User: What surface does this minibinder cover on its target, a phosphoribosyltransferase domain-containing protein from a Candidatus Bathyarchaeota archaeon?

Target: MKRVSLDGRRLAILDWPDVSKLCLKLWLKASGRFNPDLVVAVLKGGFPVGLWLASLYGKPLAFLQIKHYRWWHRRSKPVLLRGLSFQVEGLRVLLVDDVVDSGETLKLAFSHLKLRKVKALKAAVLHVKPWRRFQPDYYVEETADWIVYPWEKQELLLELLREGKASGKFLEKLGLEISRSAFPRLV

Starting binder: MRLEELAAKFEEFTEAFFEFMDIADDAIERGEDSEDIDIVFEDFEEFAQFAQTKFSRFFRRLLRRLR

In silico complex, binder last:
Amino acid sequence: MKRVSLDGRRLAILDWPDVSKLCLKLWLKASGRFNPDLVVAVLKGGFPVGLWLASLYGKPLAFLQIKHYRWWHRRSKPVLLRGLSFQVEGLRVLLVDDVVDSGETLKLAFSHLKLRKVKALKAAVLHVKPWRRFQPDYYVEETADWIVYPWEKQELLLELLREGKASGKFLEKLGLEISRSAFPRLV
Amino acid sequence: MRLEELAAKFEEFTEAFFEFMDIADDAIERGEDSEDIDIVFEDFEEFAQFAQTKFSRFFRRLLRRLR
């Protein structure tokens, strides 16, 4: 993990080994206290966390898709785009995501799952921000830093280049790369 | 040795998934048809359950060895 300053903001830049260690620590915190029937991950950032935790628990994995629309007129408000594909009534559910910032995403996910009459519901994330308005049951680290997960590096790189805030050479030095384009089609 | 290989494949798969998701999100924002994207998400959920089963067996064996 690298910590850097950019435009007066502190960034914590994670690689995949960092995420793996955080997921294991998160599971160790939760597994002695909660035994879910189902792990539910908030896409997109919750996917790696959900896959790690569901695999460590030996339990099924399901997804919720929630997006923050930032139309130019603009209030960022989370909207549930894709709910669960099967019944969760009476199940013990562990809801996972990568980070709690404002908490609006997890509030929406929590409310949705409560309406589905789950038997028990807990939330687990890797990181929380000090200003969060939602408190997860389990987390690994609290930080005010801007966290850059491995899956966010390309988006960050493009944003910084658009704003003219960093050269390509500077961003390569930080381990940010522009192009990872080809995912082979399944079929 | 096999653990490191599997972890590397997990990372490659996860990164490819995020790249696919970014392409799909861009297509939706341009107003392209999202029905094929929804079908891929349903197939992805099925694939993730299969992958989770394989990783679950592997991680449980690893945890027993580490004690």

Model: Its two helices cover a largely hydrophobic patch, including the target's Trp16, Phe47, Leu51, Trp52 and Phe63, bordered by Lys44 and Arg82. All structures and outcomes here are computed, not measured. Each variant is compared with the template, the best design so far.

User: Binder Phe13 rests on target Phe47, and Glu19 grazes target Arg180. Does F13Y/E19V bind more tightly or more loosely?

Model: Neither; it is predicted to bind about as well. Tyr13 only brushes target Phe47, while Val19 meets target Phe183, perhaps an even trade. The template stays.

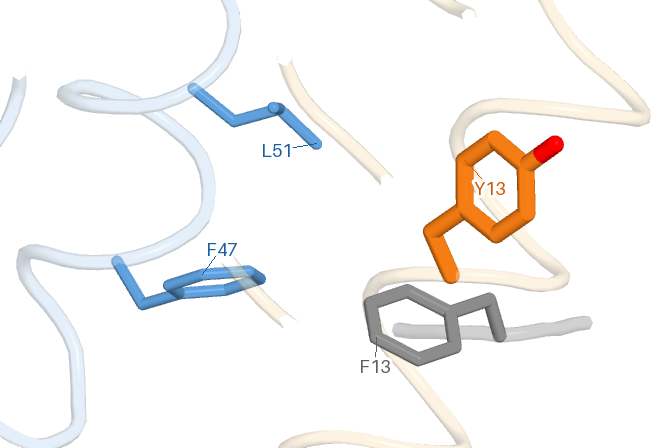
F13Y beside target Phe47 and Leu51, with the old side chain gray, the new one orange and target residues blue. In every panel, a dashed line is a polar contact in that particular model; only those that persist from model to model count as bonds in the text.

User: Phe17 contacts target Leu43 and Phe47; Phe59 contacts target Trp52, Ser55 and Leu56. Which way does F17I/F59Y shift affinity?

Model: Downward, the prediction says. No reliable binding mode emerges, so the cause is unclear, though a shorter side chain or an added hydroxyl could disturb these hydrophobic contacts.

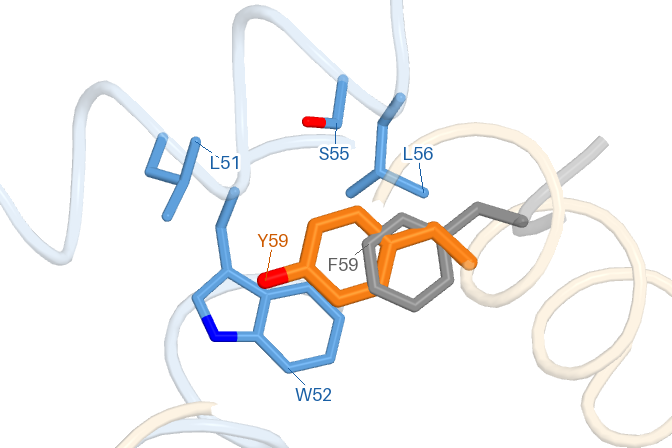
F59Y with target Leu51, Trp52, Ser55 and Leu56.

User: Phe10 lies against target Leu51 and Trp52, and Glu11 against target Trp16. Should F10K/E11H improve the binder?

Model: No, expect a decline. The model cannot place it with confidence. Burying lysine's charge among hydrophobic residues is a plausible cause, although histidine may contribute.

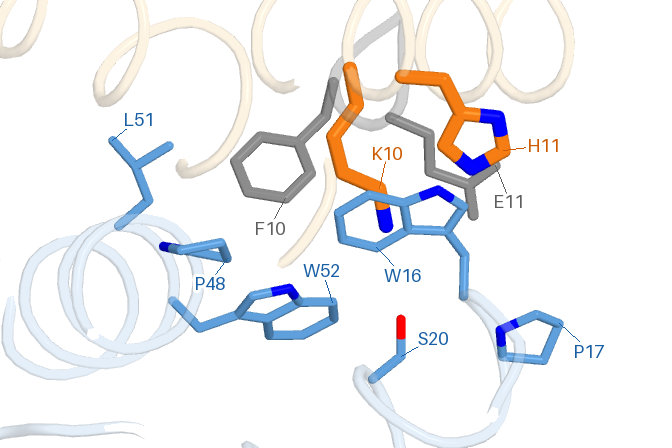
F10K/E11H amid target Trp16, Pro48, Leu51 and Trp52.

User: Is binding tighter or looser with E11R alone, replacing that glutamate against target Trp16?

Model: Predicted binding is about the same. Arginine also lies on target Trp16, suggesting that this contact tolerates either charge. The starting design remains the template.

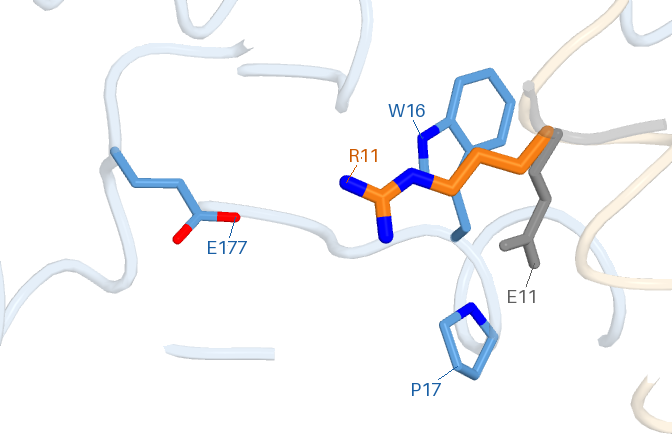
E11R near target Trp16, Pro17 and Glu177.

User: Glu15 hydrogen-bonds to target Trp16; Ile23 has no lasting target contact. Where does E15M/I23M take affinity?

Model: Likely neither up nor down. Met15 touches target Trp16 and Trp151, perhaps offsetting the lost hydrogen bond, and Met23 stays out of the interface.

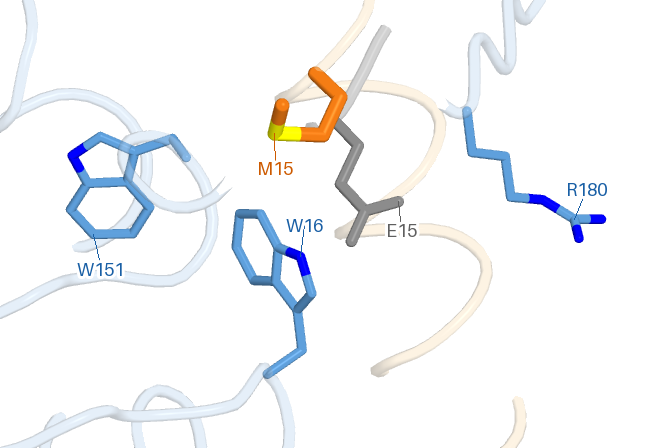
E15M with target Trp16, Trp151 and Arg180.

User: Phe10 touches target Leu51 and Trp52, and Asp22 forms a salt bridge with target Lys44. Would F10Y/D22S help?

Model: No, expect no meaningful change. Tyr10 keeps those contacts, reaches target Trp16 and hydrogen-bonds to the backbone of target Pro48. Ser22 gives up the salt bridge, so the effects may cancel.

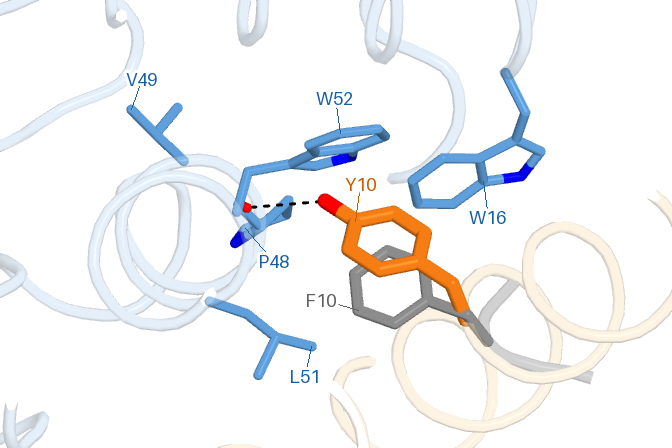
F10Y among target Trp16, Pro48, Leu51 and Trp52.

User: Phe59 sits on target Trp52, Ser55 and Leu56. Does F59I tighten or loosen binding?

Model: It is predicted to bind much more tightly, and becomes the template. Ile59 touches the same residues, so the contacts alone don't explain the gain. A compact, branched side chain may fit this spot better than a ring.

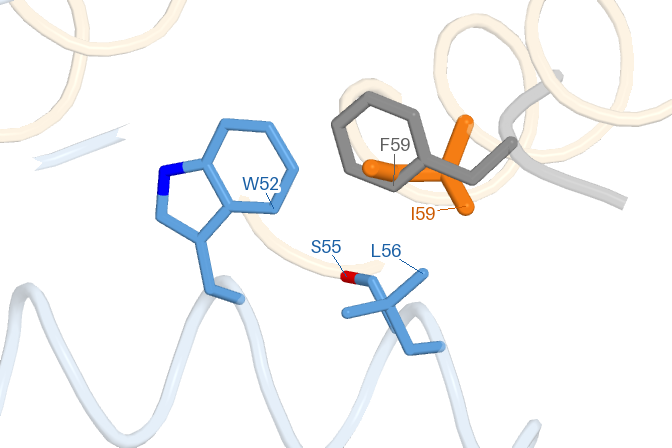
F59I against target Trp52, Ser55 and Leu56.

User: Leu3 now touches target Lys21, and Phe18 touches target Lys44, Phe47, Pro48 and Trp151. Predict the direction for L3N/F18L.

Model: Downward; affinity likely drops sharply. Asn3 loses touch with the target, and Leu18 retains only target Lys44 and Trp151. Either loss of packing could be responsible.

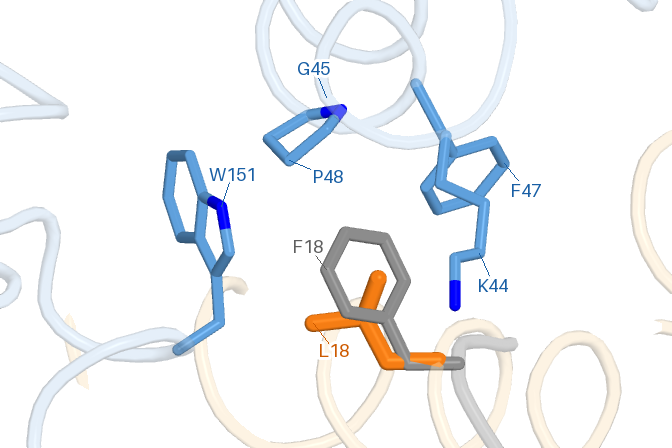
F18L with target Lys44, Phe47, Pro48 and Trp151.

User: Glu15 leans on target Trp16. Gln52 contacts target Leu51 and Ala54 and hydrogen-bonds to the backbone of target Lys59. Should we expect E15I/Q52E to improve things?

Model: No, expect a steep decline, with no dependable placement of the binder. Unlike glutamine, glutamate cannot donate a hydrogen bond to a backbone carbonyl, which may matter, though Ile15 could share the blame.

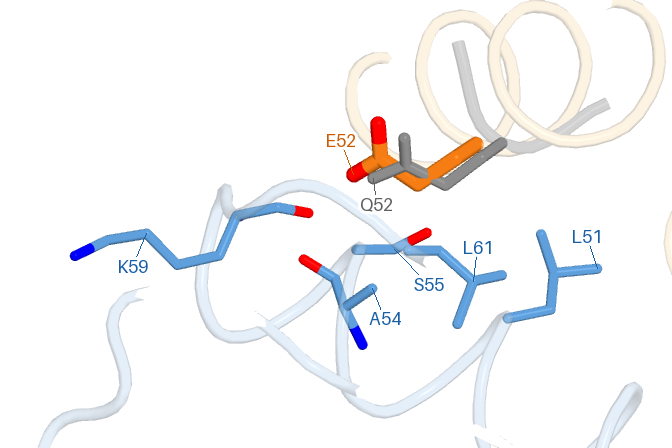
Q52E near target Leu51, Ala54, Ser55 and Lys59.

User: Ala7 touches target Trp16 and Pro17, while Glu11 packs against and hydrogen-bonds to target Trp16. Is A7I/E11R tighter or looser?

Model: Much tighter in the prediction, and both mutations enter the template. Ile7 keeps alanine's contacts and extends to target Ser20; Arg11 stays on target Trp16. Since E11R was neutral in the starting design, isoleucine's fuller packing is the likelier cause, though it isn't tested alone.

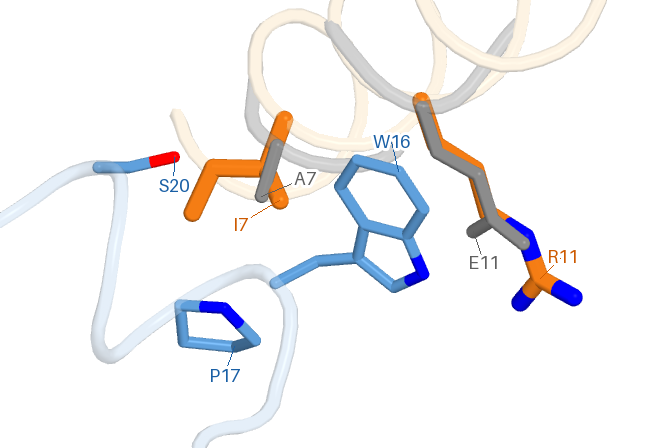
A7I/E11R beside target Trp16, Pro17 and Ser20.

User: Arg11 and Glu15 both rest on target Trp16. Which way does R11F/E15Q move affinity?

Model: Far downward, by the prediction. Phe11 reaches target Trp16, Pro48, Leu51 and Trp52, while Gln15 makes only glancing contact. The binder shifts, and Ile7 leaves target Trp16 and Pro17. The new ring may be competing for the site that binder Phe10 occupies.

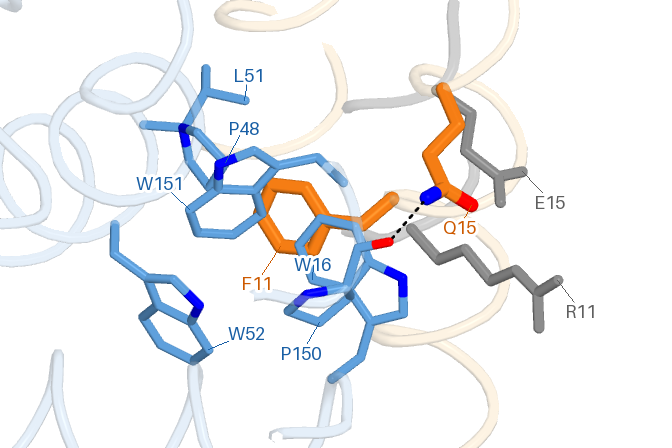
R11F/E15Q with target Trp16, Pro48, Trp52 and Trp151.

User: Phe41 lies against target Gln65 and Arg82. Would F41Y be an improvement?

Model: No, expect little change. Tyr41 holds on to target Arg82 but not Gln65. This polar edge seems to accept a hydroxyl without rewarding it, and the template stays.

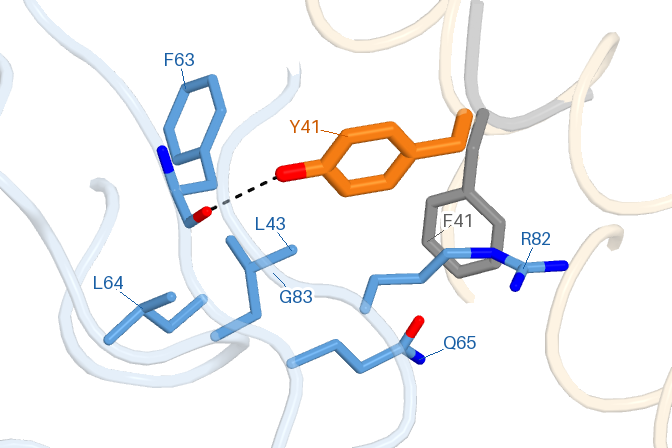
F41Y near target Phe63, Gln65 and Arg82.

User: Glu45 forms a salt bridge with target Arg82, and Phe55 covers target Leu51 and Trp52. Does E45A/F55E bind more tightly or more loosely?

Model: Far more loosely, according to the model. Ala45 touches target Phe63, Glu55 finds no stable partner, and the binder moves. Putting a charge against a hydrophobic patch is probably costly, as losing the salt bridge may be.

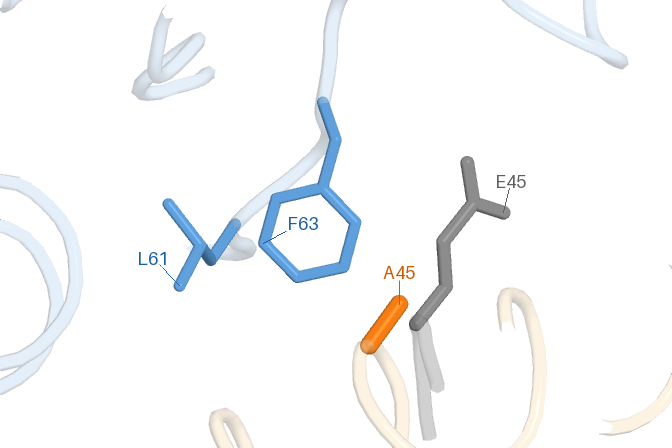
E45A with target Leu61 and Phe63, the old binder overlaid on the new pose.

User: Phe18 contacts target Lys44, Pro48 and Trp151; Asp25 pairs with target Lys44 and Lys67. What does F18L/D25E do to affinity?

Model: Affinity is likely unchanged. Leu18 keeps target Lys44 and Trp151, and Glu25 still pairs with Lys44. Leucine is evidently tolerable here, so the earlier drop may reflect L3N or the different template.

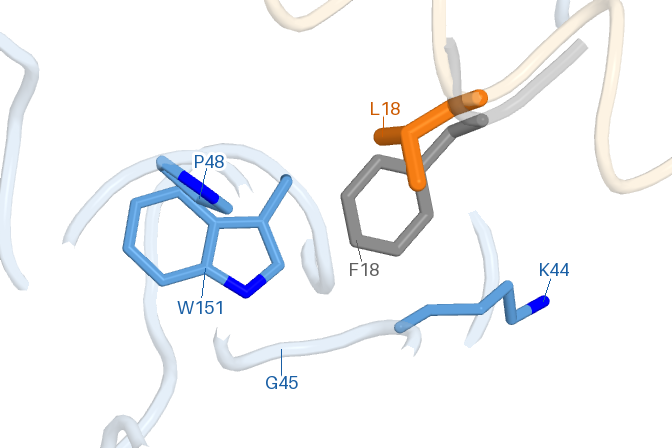
F18L beside target Lys44, Pro48 and Trp151.

User: Gln52 touches target Leu51 and hydrogen-bonds to the backbone of target Lys59; Ser56 hydrogen-bonds to target Ser55. Should Q52R/S56T improve the binder?

Model: Yes, improvement is expected, and both join the template. Arg52 stretches across target Leu51, Ala54, Lys59 and Leu61, with a backbone hydrogen bond to target Ser55, which Thr56 only grazes. Arginine's reach may explain the gain, but neither mutation is isolated.

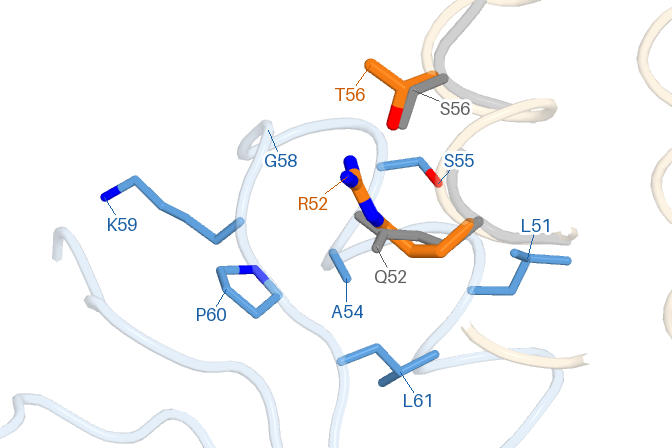
Q52R/S56T with target Leu51, Ala54, Ser55, Lys59 and Leu61.

User: Met21 nestles against target Leu43 and Lys44. Is M21L tighter or looser?

Model: Neither, in the prediction. Leucine makes the same contacts, so a similarly sized hydrophobic residue seems to suffice. The template keeps methionine.

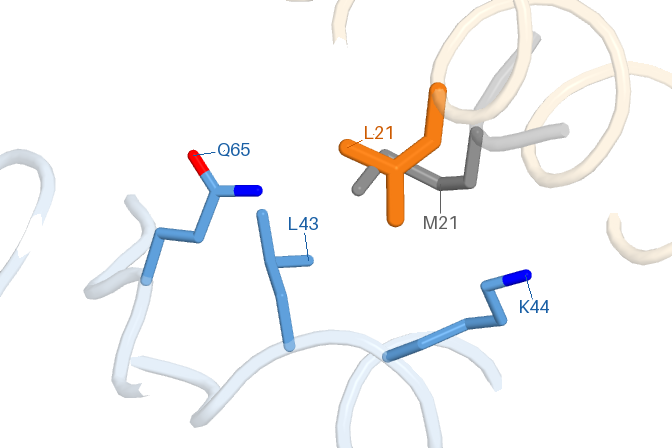
M21L near target Leu43, Lys44 and Gln65.

User: Phe10 now sits among target Trp16, Val19, Pro48 and Trp52, with Met21 on target Leu43 and Lys44. Which direction for F10A/M21L?

Model: Downward; affinity likely falls. Ala10 reaches only target Trp52, while Leu21 keeps methionine's contacts. With M21L neutral alone, the missing ring is the likely cause.

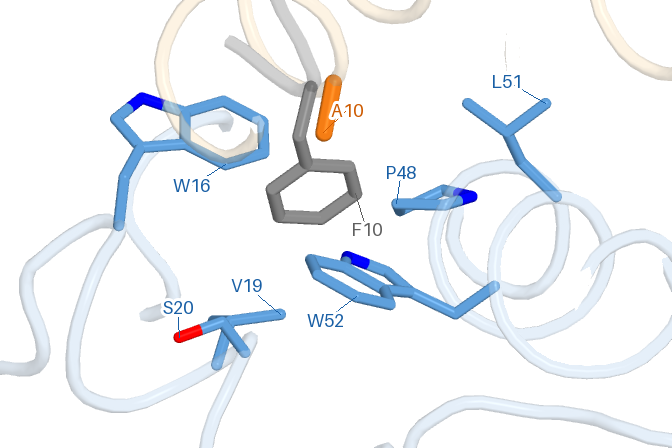
F10A amid target Trp16, Val19, Pro48 and Trp52.

User: Would F10A by itself, removing that ring from the same site, improve the template?

Model: No, expect a decline. Alanine again touches only target Trp52. This isolates the mutation and suggests that the hollow needs a large side chain to fill it.

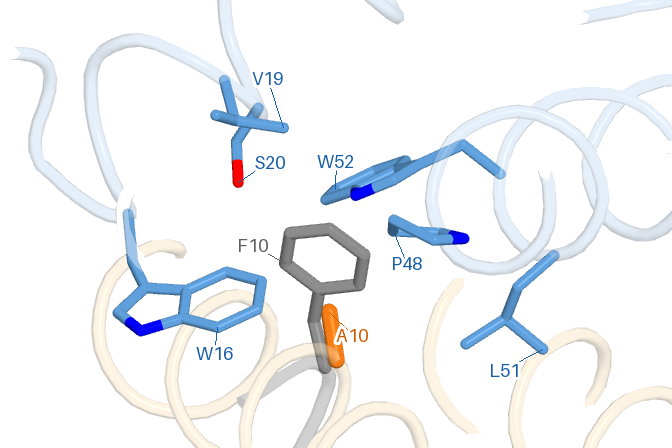
F10A alone, with target Trp16, Val19, Pro48 and Trp52.

User: Which design comes out best?

Model: The one carrying A7I/E11R/Q52R/S56T/F59I, predicted to bind far better than the start, with a confidently modelled interface.

Final binder: MRLEELIAKFREFTEAFFEFMDIADDAIERGEDSEDIDIVFEDFEEFAQFARTKFTRFIRRLLRRLR

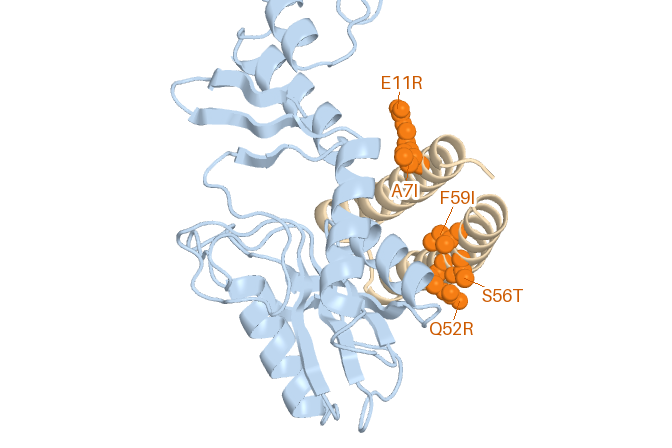
The final complex, with the target pale blue, the binder pale orange and side chains that differ from the start as orange spheres.

User: What does this target want from a binder?

Model: The predictions favor well-fitted hydrophobic side chains around the target's Trp16 and Trp52: an aromatic ring at binder position 10, isoleucine at 59 and probably isoleucine at 7. Binder Phe17 and Phe55 also cover hydrophobic surface and seem worth keeping, though each was changed only alongside another residue. Arginine at 52, paired with threonine at 56, suits the edge by target Lys59 and Leu61.

There is latitude for methionine or leucine at binder position 21 and phenylalanine or tyrosine at 41. Acidic residues at 25 and 38 complement target Lys44 and Arg82, though their individual worth is untested.

The predictions argue against shrinking position 10 to alanine. Less certainly, since these came in pairs of mutations, they disfavor lysine at 10, a bulky ring at 11 and glutamate at 52 or 55.